The target is a ubiquitin-like domain-containing protein from Galdieria.

Target sequence: MGIPLTCQGEVQAPRKGASLYVELWVTDEFGNRARFKLKRRCPLWVLFEAYCSRRKLTGDMKFLFAGREVSPLDTPEVLNMSDVDSLIALPQHCLVV

Starting antibody Fv, numbered sequentially along each chain (H: heavy, L: light, target residues unprefixed): VH: QVQLVQSGAEVKKPGASVKVSCKASGYTLSSNFMHWVRQAPGQGLEWIGKINYYSGRTHFNQKFEDRATLTVDRSTSTVYMELSSLRSEDTAVYYCAKSGSGGLAYWGQGTTVTVSS VL: DIQMTQSPSSLSASVGDRVTITCRTSGNVGNELAWYQQKPGKAPKLLIYNANNLADAVPSRFSGSGSGTDYTLTISSLQPEDFATYYCQHSGGISDTFGGGTKVEIK

The two are predicted to dock like this:
């Protein structure tokens, strides 16, 4: 999907130069990957919901970046995420080592 | 500490609706869903449904799907459950509950809803 | 939806007894199984999550076991405060249903 996720209340304007967007991968425990594009200031729960909707997931999920659980209110900007960074999606009950 | 505080008891007539609130404080990072569970007098626990606190996405027990509505107001940290077309068998204690590491670790105090003619 | 069948529906026991309660699921729940204790007039209290993990501040006499479709809650030595109703639940599925409950009474 090349269409970016939309954050509530933001006006999207095309801008030349430094990207306001980041493309991130979400990978499950089986190695399946999905790609998403979102604004760097977008709260990550928007990404989590898009992922769960695409995968038809109904249970509690946790998402990891660099081995750490990500808060729903974190943003790619706050976490200093770059294009091609990946999050790991796990069911809530899975332990992280 | 996570705390869930529910609105007070309700008495309703058949055919009416009831809206129960659940205000949350002290969140965990590991759970995004608020659950609703009811218990009729002398009966077991019955799962009604759940709502994602951030996205508002909902899932329901099929029994309640056409009568129950769940909503979230993040500005007040409050989740609402509305049940319409009430019948006497809807008389129950209604709980909100939230997951910890895996199960429903946090429960509201319960809201008694009585439906009588 | 996954059906949850608890047995027995009730039992009578004495302080010090070993108590075993079973929960059979209609499909594999992948250890997404929780156990709760409920006393009259109170909200349920989580005892076990993920089939065999003890919740915070729960005495070690409580344990959970099982996999697939068959799960067991065990109280190794029943105490006076353990007389209550116990429920299993499939948590994390499409419909997070409860078992019918097992009432543990004083003999």
């Amino acid at each position: 999907m090349g269409i970016p996720l939309t954050c509530q209340g933001e006006v999207q304007a095309p801008r030349k130069g430094a990207s306001l967007y980041v493309e991130l991968w979400v990978t499950d425990e089986f190695g399946n990957r999905a790609r998403f594009k979102l604004k760097r200031r977008c709260p990550l729960w928007v990404l989590f919901e898009a992922y769960c909707s695409r995968r038809k997931l109904t249970g509690d999920m946790k998402f990891l970046f660099a081995g750490r659980e990500v808060s729903p209110l974190d943003t790619p900007e706050v976490l200093n995420m770059s294009d091609v960074d990946s999050l790991i999606a796990l069911p809530q009950h899975c332990l992280v080592v | 500490q996570v705390q869930l505080v529910q609105s007070g008891a309700e008495v309703k007539k058949p055919g009416a609706s009831v809206k129960v609130s659940c205000k949350a404080s002290g969140y965990t990072l590991s759970s995004n869903f608020m659950h609703w569970v009811r218990q009729a007098p002398g009966q077991g626990l019955e799962w009604i449904g759940k709502i994602n606190y951030y996205s508002g996405r909902t899932h329901f027990n099929q029994k309640f799907e056409d009568r129950a509505t769940l909503t979230v107001d993040r500005s007040t940290s409050t989740v609402y459950m509305e049940l319409s077309s009430l019948r006497s068998e809807d008389t129950a204690v209604y709980y909100c509950a939230k997951s910890g590491s895996g199960g429903l670790a946090y429960w509201g105090q319960g809201t008694t809803v009585t439906v009588s003619s | 939806d996954i059906q949850m069948t608890q047995s027995p529906s009730s039992l009578s026991a004495s302080v010090g007894d070993r108590v075993t309660i079973t929960c059979r699921t209609s499909g594999n729940v992948g250890n997404e199984l929780a156990w709760y204790q409920q006393k009259p007039g109170k909200a349920p209290k989580l005892l076990i999550y993920n089939a065999n993990n003890l919740a915070d501040a729960v005495p070690s006499r409580f344990s959970g076991s099982g996999s697939g479709t068959d799960y067991t809650l065990t109280i190794s030595s029943l105490q006076p405060e353990d007389f209550a109703t116990y429920y299993c639940q499939h948590s994390g599925g499409i419909s997070d249903t409860f078992g019918g409950g097992t009432k543990v009474e004083i003999k």

All structures and binding changes here are computed predictions, not measurements.

Trial 1 changes H:leucine 29 to histidine in CDR-H1 and H:asparagine 52 to arginine in CDR-H2, and the modelled interaction gets much stronger. Both residues at H:29 lie against Ser71. H:Asn52 only grazes Glu49, whereas the longer, positive arginine forms a salt bridge with it, contacts Cys52 and hydrogen bonds to the backbone of Leu57 and Gly59. Arginine looks like the main contributor, though this trial cannot separate the two. The pair becomes the working design.

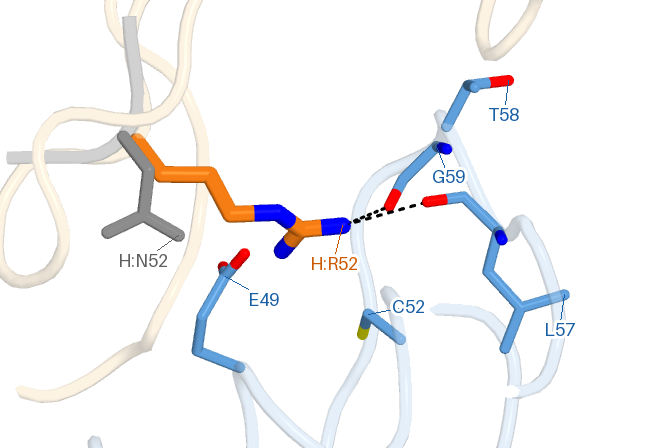
H:asparagine 52 to arginine near Glu49, Cys52, Leu57 and Gly59, with the old side chain gray, the new one orange and target residues blue. Here and below, any dashes link polar atoms that lie close in one sampled model; a bond that most other predictions lack is treated as absent in the text.

Trial 2 combines H:histidine 29 to leucine with H:asparagine 32 to tyrosine, which is predicted to weaken binding greatly. Leucine loses the Ser71 contact. H:Asn32 rests against Asp60 and hydrogen bonds to Gln92 and the Met61 backbone, while tyrosine only brushes Asp60. Neither mutation is kept.

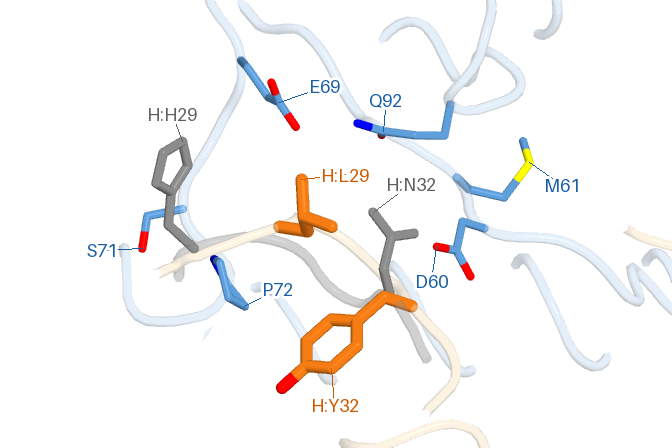
H:histidine 29 to leucine and H:asparagine 32 to tyrosine, with Asp60, Met61, Ser71 and Gln92.

Trial 3 pairs H:asparagine 32 to tyrosine with H:phenylalanine 33 to tyrosine. Predicted binding is much weaker. Both H:Asn32 hydrogen bonds disappear again, and H:Tyr33 gives up phenylalanine's contact with Gly59. The pose shifts, and H:Arg57 loses its salt bridge to Glu49. The working design stands.

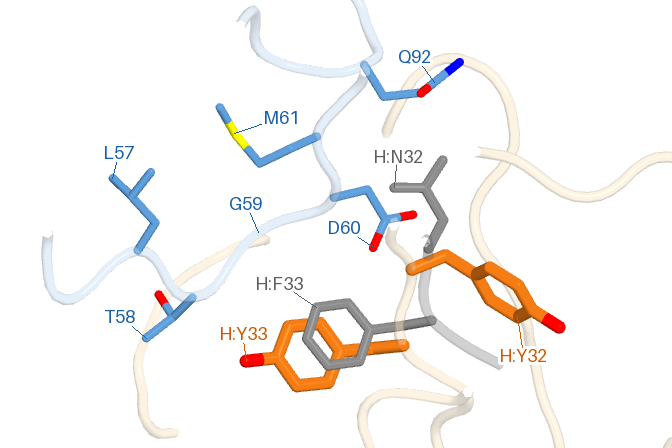
H:asparagine 32 to tyrosine and H:phenylalanine 33 to tyrosine, with Thr58, Gly59, Asp60 and Met61.

Trial 4 makes H:asparagine 32 to tyrosine alone, and the modelled interaction gets weaker, though by less than with either pair. The ring touches Asp60 but replaces neither hydrogen bond, and CDR-H2 loses contacts with Trp45, Glu49 and Leu73. In this setting the small amide seems to fit better, so it stays.

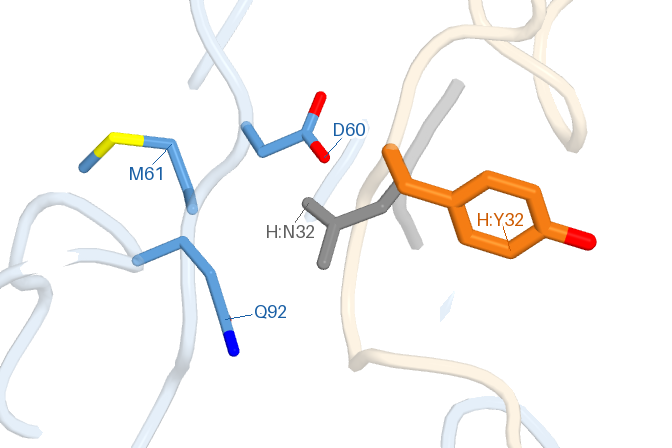
H:asparagine 32 to tyrosine beside Asp60, Met61 and Gln92.

Trial 5, H:glycine 100 to isoleucine in CDR-H3, leaves predicted binding about the same. A faint contact with Gln92 gives way to a faint one with Asp60. The backbone hydrogen bond from H:Ser101 to His93 goes, at no evident cost. Glycine is retained.

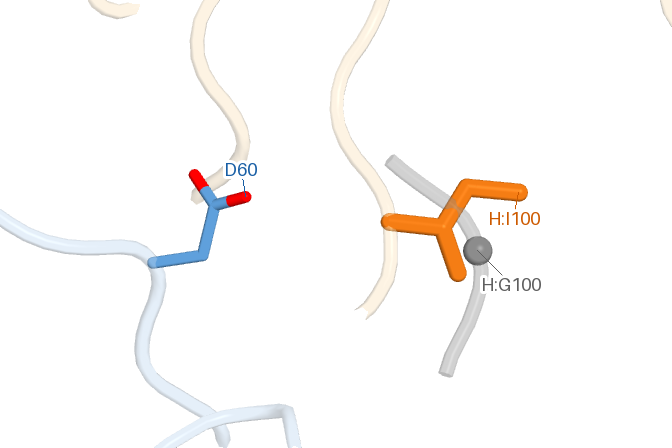
H:glycine 100 to isoleucine near Asp60.

Trial 6 introduces H:serine 31 to tyrosine and, in CDR-L3, L:isoleucine 94 to asparagine. Together they are predicted to strengthen binding. Serine hardly reaches the hydrophobic patch around Phe48. Tyrosine settles against Trp45, Phe48, Glu49 and Pro72, hydrogen bonds to Glu49, and pairs its backbone with that of Met61. An aromatic ring with a polar tip suits a greasy surface bordered by an acid. L:94 contacts Thr58 either way, so tyrosine is the likelier cause, although it is not isolated. Both join the working design.

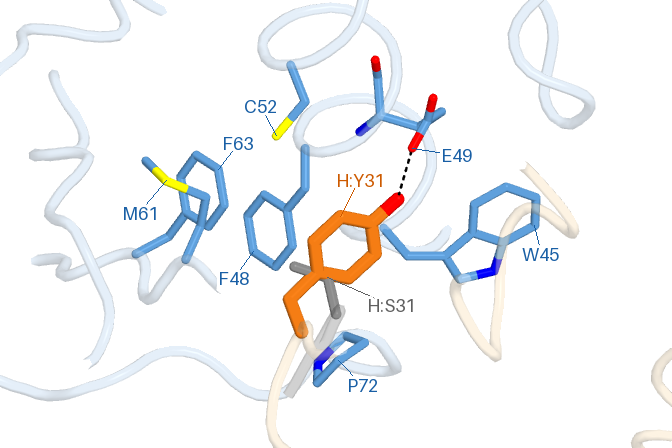
H:serine 31 to tyrosine among Trp45, Phe48, Glu49, Met61 and Pro72.

Trial 7 changes H:histidine 29 to leucine by itself, with no appreciable effect on the modelled interaction. Histidine now only skims Ser71 and Pro72, and leucine lies against Glu69 and Ser71. This tolerance hints that arginine drove the gain in trial 1. Histidine stays.

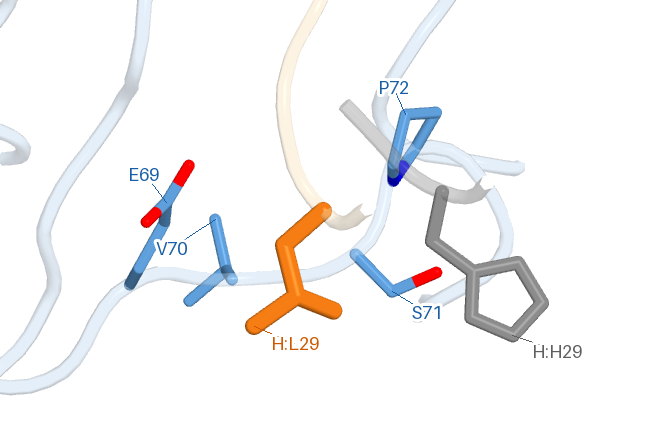
H:histidine 29 to leucine beside Glu69, Ser71 and Pro72.

Trial 8 tries H:serine 55 to threonine with H:glycine 100 to arginine, and predicted binding falls sharply. Threonine still touches Trp45 and Glu49 but lacks serine's hydrogen bond to Glu49, and arginine scarcely reaches Asp60. The H:Arg52 salt bridge and the backbone bond between H:Tyr31 and Met61 also vanish. Disruption around Glu49 is a plausible cause, but either mutation could be responsible, and both are dropped.

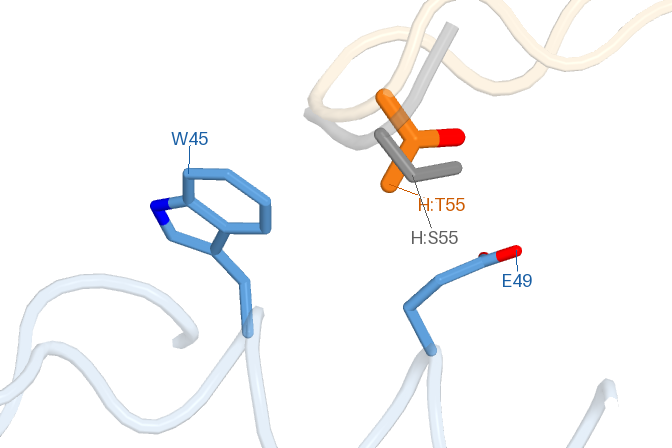
H:serine 55 to threonine next to Trp45 and Glu49.

Trial 9 returns to H:asparagine 32 to tyrosine, and the modelled interaction gets stronger. With H:Tyr31 next door, asparagine only touches Asp60 and no longer makes the hydrogen bonds lost in trial 4, so replacing it probably costs less. The contacts do not explain the gain itself, since tyrosine merely brushes Asp60 and L:Gly92 loses a backbone bond to Gly59. The mutation enters the working design.

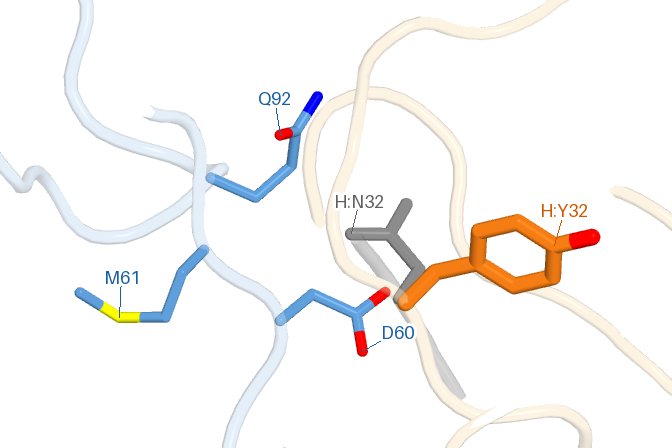
H:asparagine 32 to tyrosine with Asp60, Met61 and Gln92.

Trial 10 makes two reversions, H:tyrosine 31 to serine and H:arginine 52 to asparagine, which are predicted to weaken binding severely. Serine abandons the hydrophobic patch, where tyrosine by now also reaches Cys52, Met61 and Phe63. Asparagine makes neither the Glu49 salt bridge nor the bond to Gly59. The loss cannot be divided between them, and both larger residues remain.

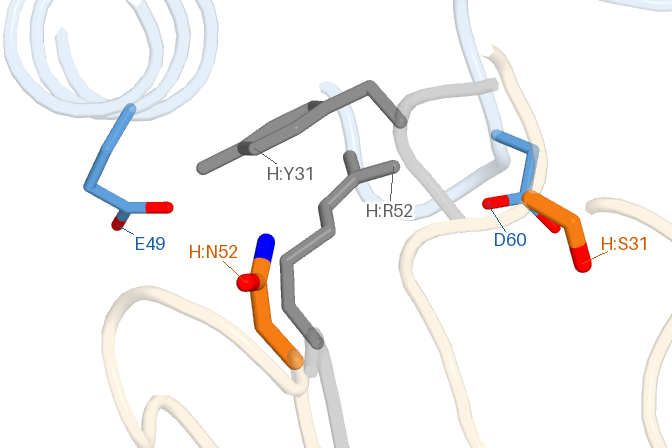
H:tyrosine 31 to serine and H:arginine 52 to asparagine near Glu49 and Asp60, with the old binder laid onto the new pose.

Trial 11 couples H:histidine 29 to leucine with H:arginine 52 to serine. The modelled interaction gets far weaker. In the working design, histidine lies along Glu69, Val70 and Ser71 and bonds to the Ser71 backbone, while arginine holds Glu49 and Gly59. The variant has no reliable pose from which to read new contacts and is set aside.

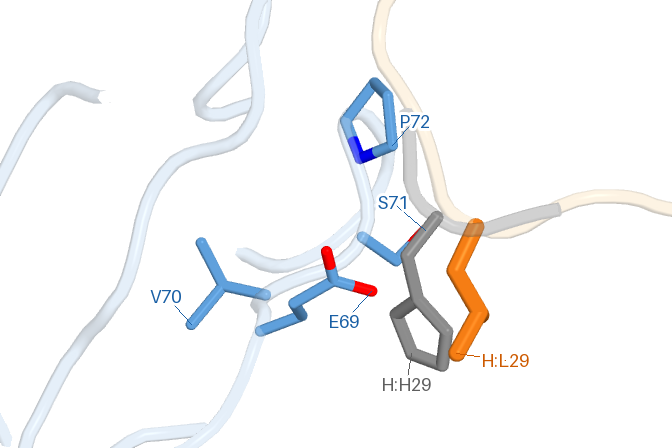
H:histidine 29 to leucine with Glu69, Val70, Ser71 and Pro72.

Trial 12 changes L:asparagine 94 to phenylalanine, and predicted binding is essentially unchanged. The ring makes fuller contact with Thr58 than asparagine does, to no apparent benefit, which suggests a permissive position. Asparagine stays.

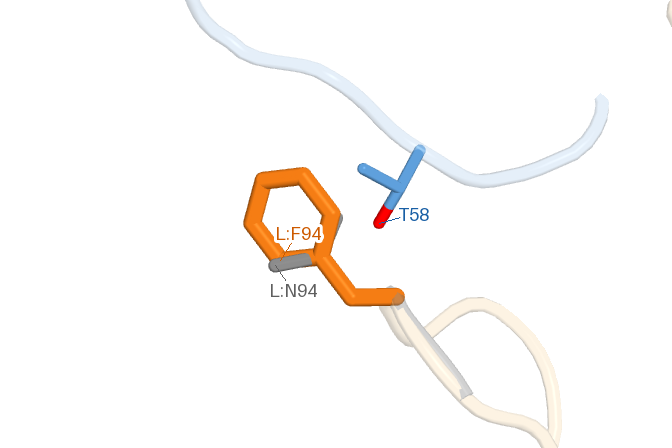
L:asparagine 94 to phenylalanine beside Thr58.

Trial 13 isolates H:arginine 52 to serine, which is predicted to weaken binding drastically. Again the antibody cannot be placed with confidence, so this mutation is enough to account for trial 11. Short, neutral serine presumably cannot span Glu49 and Gly59 as arginine does. Arginine is kept.

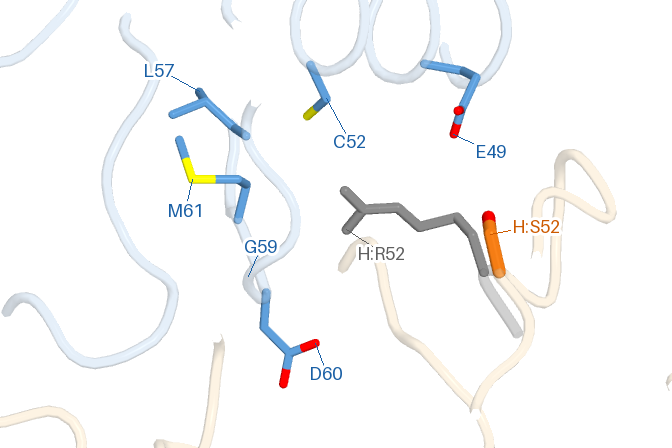
H:arginine 52 to serine with Glu49, Cys52, Leu57 and Gly59.

In trial 14, H:phenylalanine 33 to tryptophan makes the modelled interaction much weaker. Tryptophan preserves the Thr58 and Gly59 contacts and the backbone bond to Asp60, and adds packing against Asp60 and a hydrogen bond to the Thr58 backbone. These contacts do not explain the loss, though the larger ring may fit this loop poorly. Phenylalanine remains.

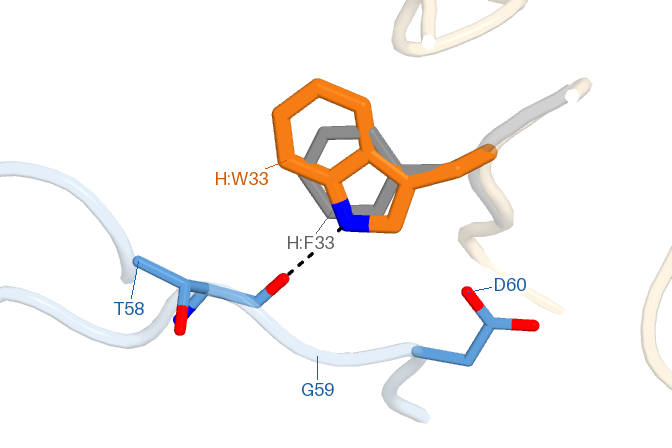
H:phenylalanine 33 to tryptophan against Thr58, Gly59 and Asp60.

Trial 15, L:glycine 92 to valine, makes little difference to predicted binding. Glycine's backbone hydrogen bonds to Thr58, while valine has no persistent contact with the target, so that bond appears dispensable. The working design is unchanged.

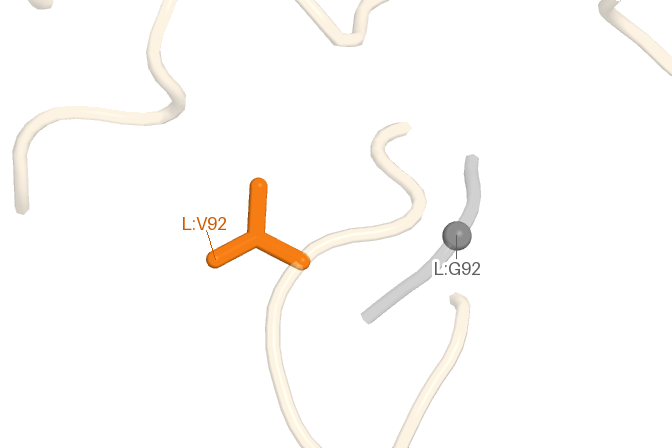
L:glycine 92 to valine, with the old binder laid onto the new pose and no target residue close enough to draw.

Trial 16 combines H:lysine 50 to serine with H:serine 99 to arginine, and the modelled interaction weakens greatly. H:Ser50 loses lysine's hydrogen bond to the Thr58 backbone. H:Arg99 loses serine's hydrogen bond to Asp60 and, despite the opposite charges, forms no salt bridge. H:Arg52 also lets go of Gly59. Either mutation may have loosened the hold on this loop, and neither is kept.

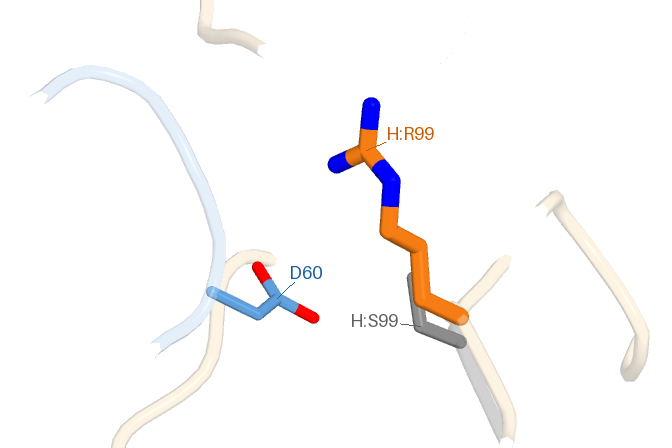
H:serine 99 to arginine near Asp60.

Trial 17 changes H:tyrosine 54 to histidine and H:serine 55 to glutamate. Binding is predicted to be far weaker, and the pose is too uncertain to assign contacts. Tyrosine covers Trp45, Pro72 and Leu73, and serine hydrogen bonds to Glu49. Histidine offers less hydrophobic surface and glutamate could repel Glu49, but their effects are not separated. Both are discarded.

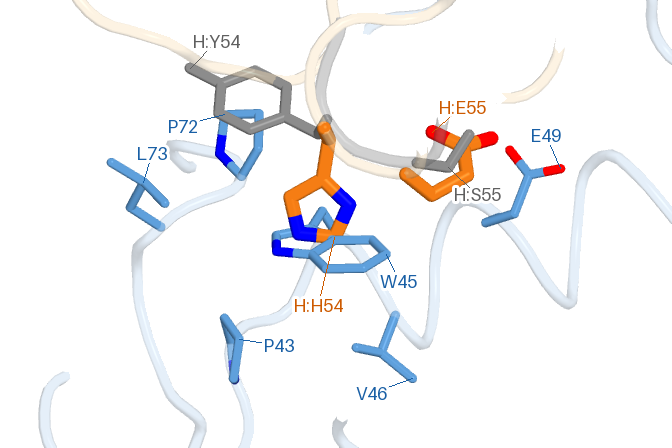
H:tyrosine 54 to histidine and H:serine 55 to glutamate near Trp45, Glu49, Pro72 and Leu73, with the variant laid onto the earlier design's pose.

The best design is the one from trial 9, carrying H:His29, H:Tyr31, H:Tyr32, H:Arg52 and L:Asn94. It has a confidently modelled interface and is predicted to bind much more strongly than the start.

Final sequence: VH: QVQLVQSGAEVKKPGASVKVSCKASGYTHSYYFMHWVRQAPGQGLEWIGKIRYYSGRTHFNQKFEDRATLTVDRSTSTVYMELSSLRSEDTAVYYCAKSGSGGLAYWGQGTTVTVSS VL: DIQMTQSPSSLSASVGDRVTITCRTSGNVGNELAWYQQKPGKAPKLLIYNANNLADAVPSRFSGSGSGTDYTLTISSLQPEDFATYYCQHSGGNSDTFGGGTKVEIK

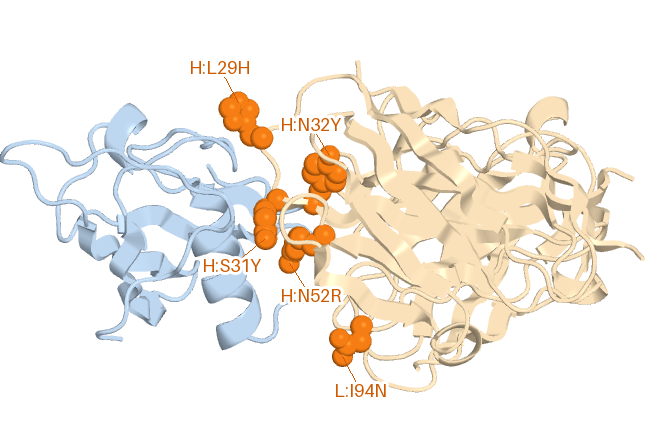
The final complex, with the target pale blue, the binder pale orange and side chains that differ from the start as orange spheres.

Against this target, the predictions favor an interface carried by CDR-H1 and CDR-H2. The best-supported choice is a long, positive arginine at H:52, linking Glu49 on the helix to the Gly59 backbone. Tyrosine at H:31 fills the patch around Trp45, Phe48, Met61 and Phe63, and phenylalanine is preferred to tryptophan at H:33. Evidence from paired mutations also supports keeping aromatic H:Tyr54 over Trp45 and Pro72, small H:Ser55 beside Glu49, and the hydrogen bond donors H:Lys50 and H:Ser99 at Thr58 and Asp60.

Tyrosine at H:32 is favored only in the background containing H:Tyr31 and L:Asn94, while H:29, H:100, L:92 and L:94 each tolerate the single substitution tried. The predictions argue against shortening H:Arg52, enlarging H:Phe33 and, more tentatively, placing an acid beside Glu49 or assuming that an added arginine will pair with Asp60.